Q: What is the target?

A: It is a phage gp6-like head-tail connector protein, or possibly one domain of it.

Q: Here is the target sequence: MSDLLEDVSNFLDITWDMDIRERKKLSGIVERGKAYLEGKIGFCDFESETQEKELLLNYCMYARAGQVDEFIQNYKSEIISLQMRSFRRKAGGCDAKT

And here is the starting design, an 89-residue minibinder: DVDDIDVDEESADEVMRKVKRLFRRHADDPEAVTAIKEAVEAKIKARIKAVADDPKEKQRAIRLLARLTVYFHIFMKRYMRRLRRRAAQ

Here is the predicted structure of the unmutated complex.
Amino acid sequence: MSDLLEDVSNFLDITWDMDIRERKKLSGIVERGKAYLEGKIGFCDFESETQEKELLLNYCMYARAGQVDEFIQNYKSEIISLQMRSFRRKAGGCDAKT
Amino acid sequence: DVDDIDVDEESADEVMRKVKRLFRRHADDPEAVTAIKEAVEAKIKARIKAVADDPKEKQRAIRLLARLTVYFHIFMKRYMRRLRRRAAQ
């Protein structure tokens, strides 16, 4: 199991042995979450304890319940904050952070 | 009462209706809400183990667990938002 898939599994408190079908389903959820967040934010670091990793974990929680629309509503401001971080990083050569 | 929730015989909608009622009854007691969530979670995990050889029933129980987890998260975020509004008044 990959480190990220293991982190998601622990966050979701999956305490049983997942079969191949369940693992494929969860892995698909993780990949869709990464694609969604990267599409909204740009570069994301899902390996360190970043804000976007926390968003991914929560995406997976909602997606497993079939409630991604509620994730989007509930985390809108956090996603906007990370979009603004990405904008500042692209502009960083002209507007260096103090 | 958590003992009135039968995850083996009741539909997911019936279970969630009872969970929502219990959470609402204890809306200002986050420790009670957390204890209810953990008790129902334990019931669902026992069901997942009991039906491990029945893929359809196992998937239904896993989805019910996912629904419980999301509802708990939303409920607690709303509780914390209420506390912040009262502190700002």

Where do they meet?

A: The site spans target loop residues D13 and W16 and helical residues including E22, M61, Y62, R64 and A65. The binder faces it with its second and third helices. All structures and effects discussed here are computed predictions, plausible but not confirmed by measurement.

Q: The starting design is the current lead. What does H73A, in the binder's third helix, do?

A: It scores far below the lead. H73 rests against target M61, and alanine still touches that residue, so the contacts alone don't explain the drop.

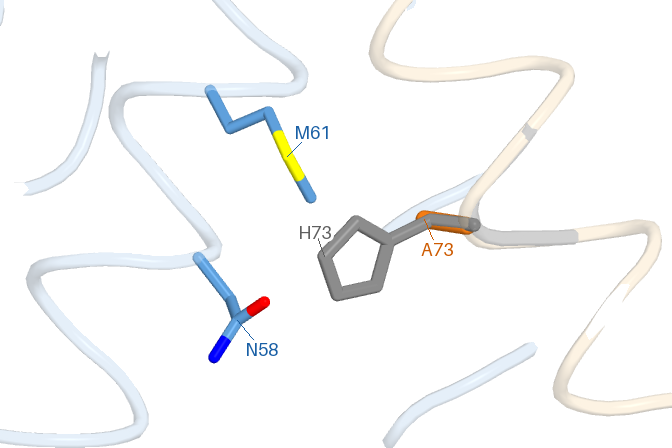
H73A near target N58 and M61, with the old side chain gray, the new one orange and target residues blue. These views use one predicted model apiece and draw its polar contacts as dashes; the discussion ignores those that don't recur across predictions.

Q: How about K45M, in the second helix?

A: This candidate ranks worse. K45 forms a salt bridge with target D13 and hydrogen-bonds to its backbone. Methionine trades both for contact with target W16, which suggests that nonpolar packing cannot replace the charged interaction.

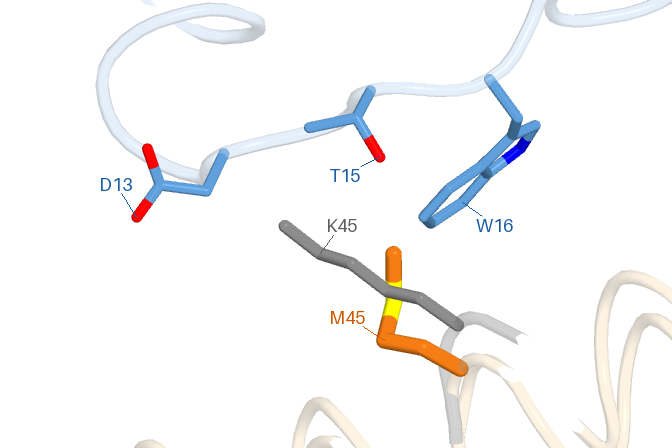
K45M beside target D13, T15 and W16.

Q: And I62Y, back in the third helix?

A: It is predicted to be strongly deleterious. I62 lies against target W16 and E22, whereas the tyrosine candidate cannot be placed reliably. The large ring may not fit there.

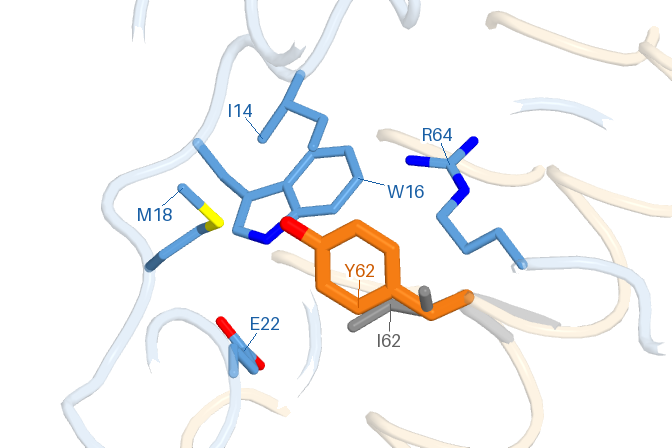
I62Y laid onto the earlier design's pose, near target W16, E22 and R64.

Q: What about I62V?

A: The substitution is predicted to be neutral, and the lead keeps isoleucine. Valine holds on to target W16 but no longer reaches E22, so that second contact seems dispensable.

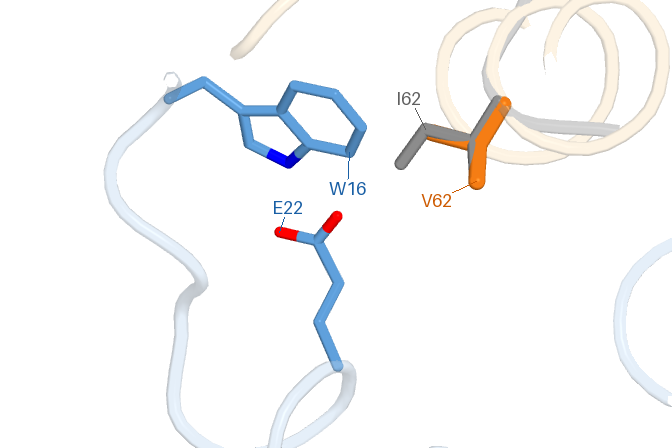
I62V with target W16 and E22.

Q: Farther along that helix, how does V70I fare?

A: Predicted affinity is lower. V70 nestles against target M61 and Y62, and isoleucine also reaches A65. Elsewhere, binder H73 gains a hydrogen bond to target Y62, while binder K58 loses its packing against target E22. The extra bulk may shift the helix unfavorably.

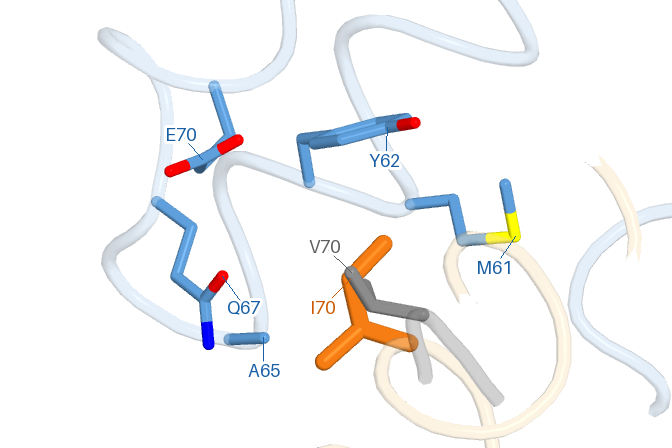
V70I among target M61, Y62 and A65.

Q: What happens with P55F, early in the third helix?

A: It ranks far worse. Proline only grazes target R21, and with phenylalanine the binding arrangement becomes uncertain. So faint a contact explains little, though proline might help shape the start of the helix.

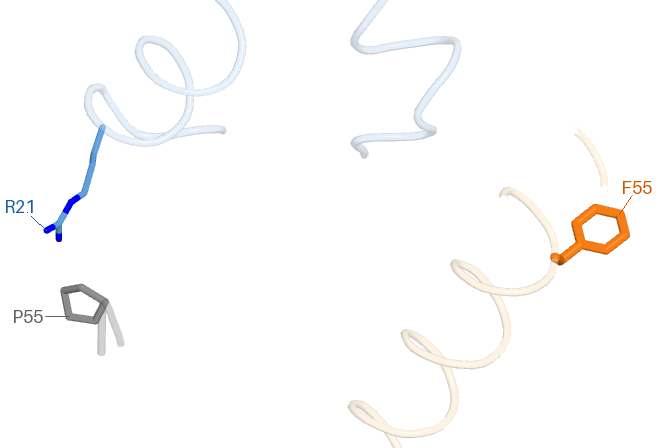
P55F next to target R21.

Q: How does V70D compare with the current lead?

A: It scores far below it. Valine's contacts with target M61 and Y62 give way to a complex with no dependable geometry. Burying a carboxylate against those side chains is probably costly.

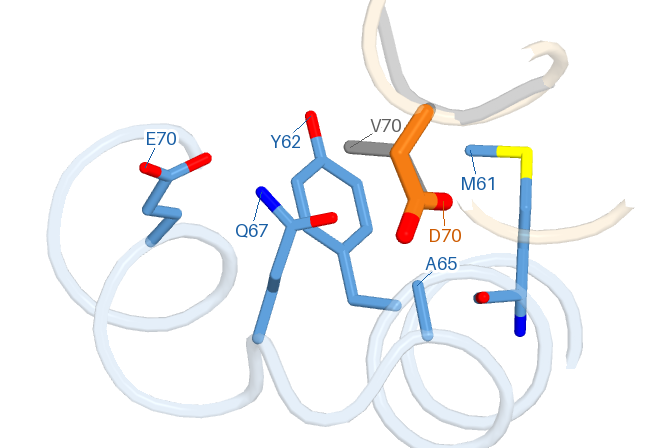
V70D overlaid on the earlier design's pose, near target M61, Y62 and E70.

Q: What does I62L do?

A: Predicted affinity is much lower. Where isoleucine meets target W16 and E22, leucine leaves the binder's placement unresolved. Since valine is tolerated and leucine and tyrosine are not, the position seems to need a compact side chain branched at the beta carbon, next to the backbone.

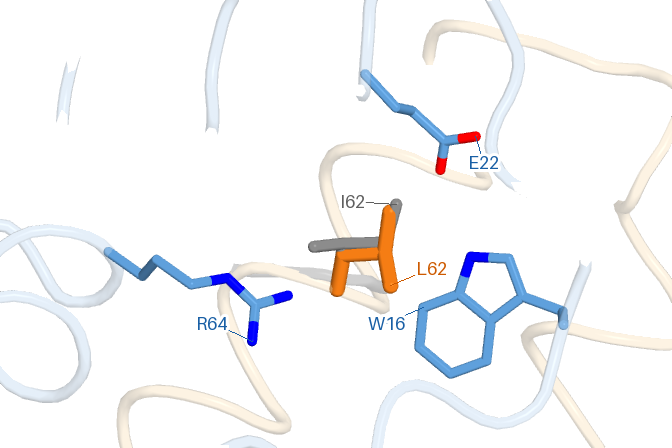
I62L with target W16, E22 and R64.

Q: And A66M, midway along the third helix?

A: That candidate ranks worse. A66 sits against target R64 and A65. Methionine keeps both and extends to target L12, while binder I62 picks up target R64. The added contacts bring no net benefit, perhaps because the longer side chain crowds a close approach.

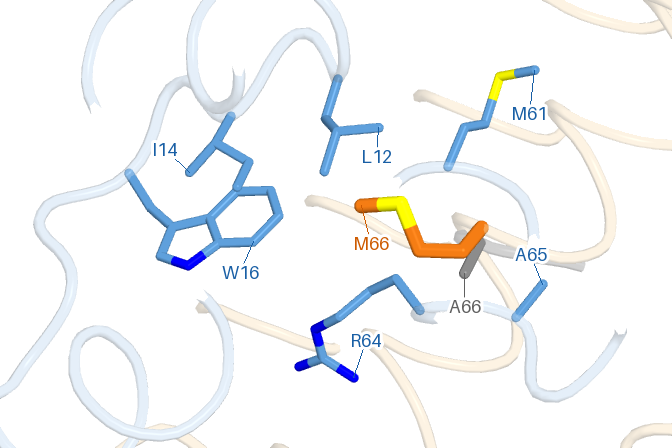
A66M among target L12, R64 and A65.

Q: What about A66L?

A: It scores far below the lead. Alanine's fit against target R64 and A65 is replaced by an uncertain arrangement. Branched leucine may be harder to accommodate than flexible methionine.

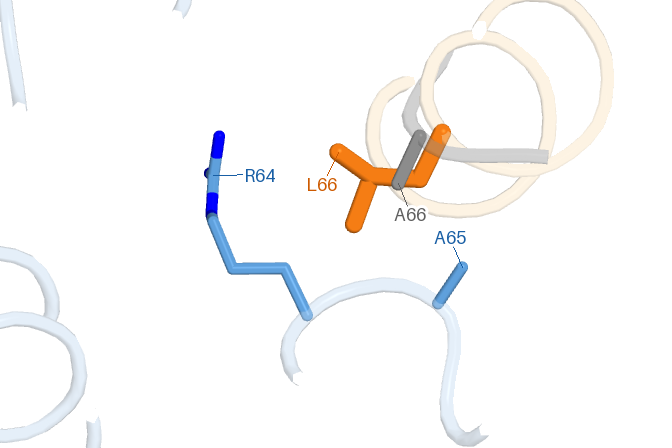
A66L facing target R64 and A65.

Q: And A66W?

A: This too is predicted to be strongly deleterious. No trustworthy complex emerges, consistent with an indole ring overfilling alanine's space beside target R64 and A65.

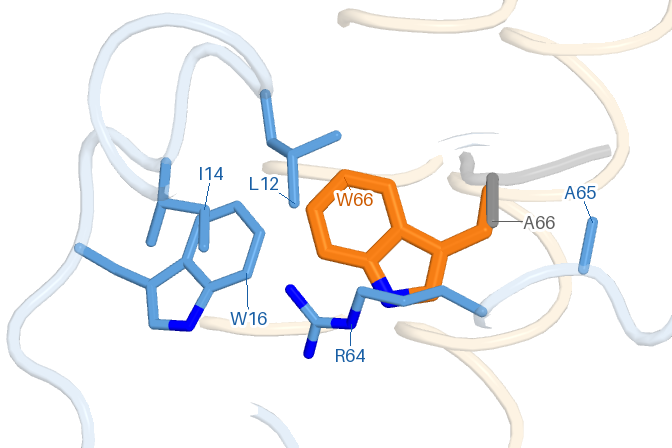
A66W near target W16, R64 and A65.

Q: How does V70Q fare?

A: It ranks far worse. The binder has no reliable placement once glutamine replaces the valine on target M61 and Y62. Glutamine is uncharged, so together with aspartate and isoleucine it suggests that this spot disfavors both polarity and added size.

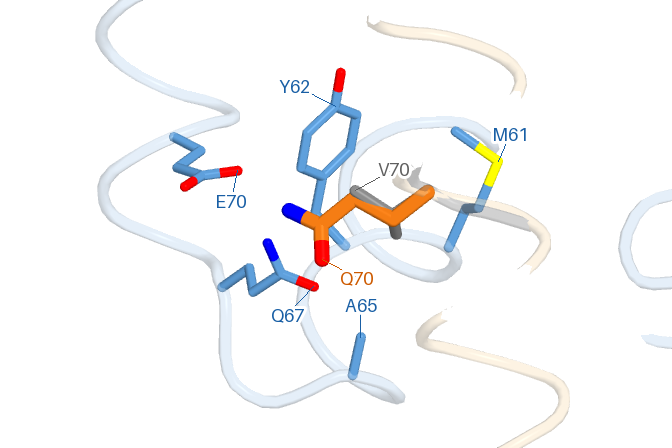
V70Q laid onto the earlier design's pose, near target M61, Y62 and A65.

Q: What does T69L, also in the third helix, do?

A: It scores above the starting design and becomes the current lead. Threonine touches target M61, while leucine spans both M61 and L12. A larger, fully nonpolar side chain probably covers this hydrophobic patch better.

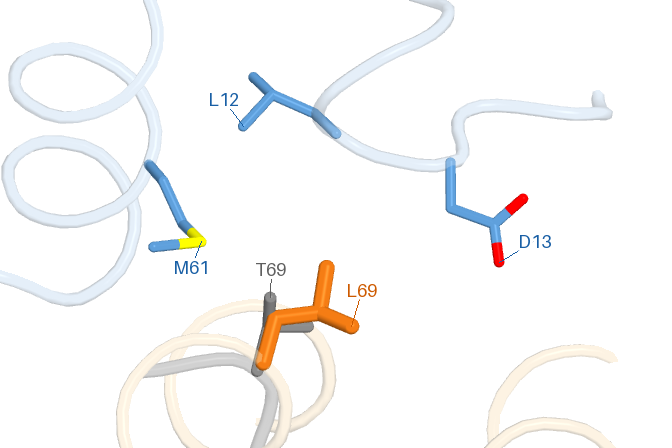
T69L with target L12, D13 and M61.

Q: With T69L carried forward, what about I74N on the same helix?

A: Predicted affinity is lower than the lead's. Binder I74 leans on target Y62. Asparagine instead hydrogen-bonds to the target's Y62, E70 and N74, and binder H73 gains a hydrogen bond to target N58. Polar groups must shed water to pair up, so these bonds may not repay the lost hydrophobic contact.

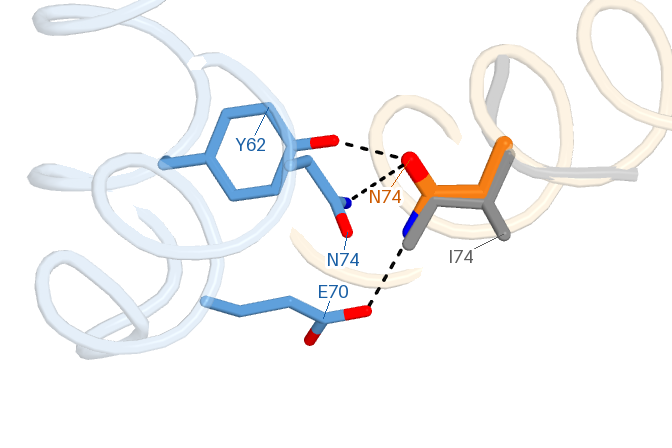
Binder substitution I74N beside target Y62, E70 and N74.

Q: How does A66R compare?

A: It ranks far worse than the lead. Alanine adjoins target R64 and A65, but the arginine candidate cannot be positioned with confidence. Size is the likely problem, as with the other substitutions here, and repulsion from R64 may add to it.

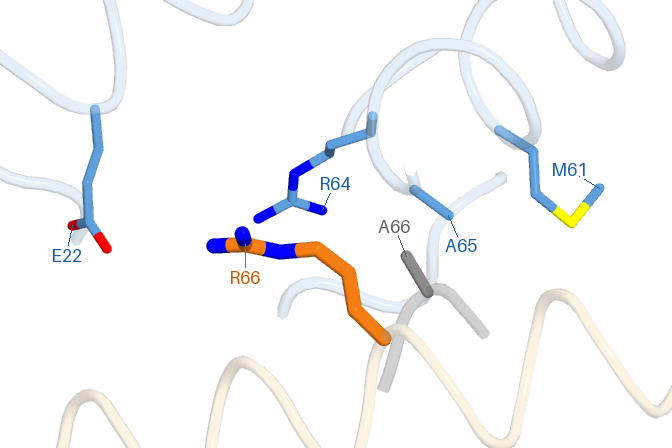
A66R near target E22, R64 and A65.

Q: And L65H, in the third helix?

A: It is predicted to be beneficial, and this candidate becomes the current lead. Leucine contacts target W16. Histidine keeps that contact, meets target D13 and hydrogen-bonds to target R64, while binder K45 now also touches W16. A polar ring plausibly suits this mix of aromatic and charged neighbors.

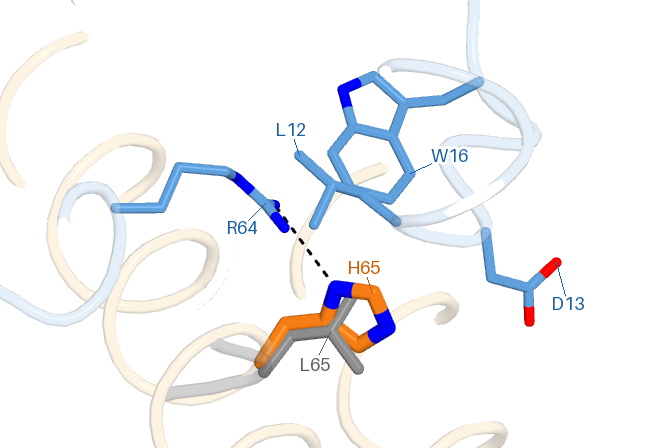
L65H among target L12, D13, W16 and R64.

Q: Which design is best overall?

A: The one carrying T69L and L65H, which ranks far better than the start and has a confidently predicted interface. Its sequence is: DVDDIDVDEESADEVMRKVKRLFRRHADDPEAVTAIKEAVEAKIKARIKAVADDPKEKQRAIRLHARLLVYFHIFMKRYMRRLRRRAAQ

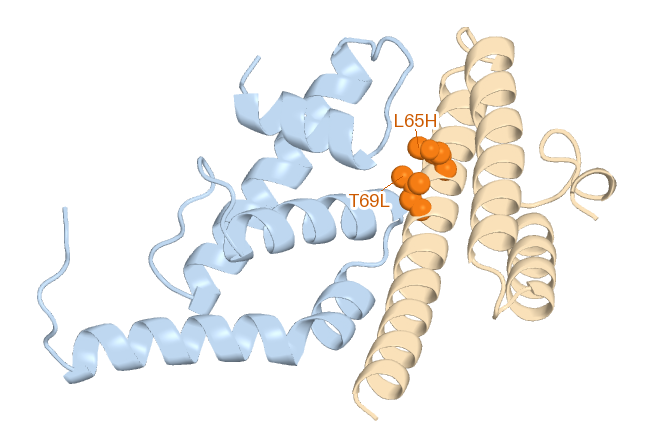
The final complex, with the target pale blue, the binder pale orange and the T69L and L65H side chains as orange spheres.

Q: So what does this target want from a binder?

A: The predictions favor a helix that lays well-fitted nonpolar side chains over target L12, M61 and Y62, with leucine at binder position 69, valine at 70 and isoleucine at 74. Beside them, histidine is much preferred to alanine at 73. Toward the target's D13 and W16 loop, they favor lysine at binder position 45 for its salt bridge, histidine at 65 for packing and hydrogen bonding, and isoleucine or valine at 62.

They disfavor bulky replacements for binder A66, polar side chains at 70 or 74, leucine or tyrosine at 62, and phenylalanine in place of P55. Added contacts appear to help only where the side chain's size, shape and polarity suit the surface opposite.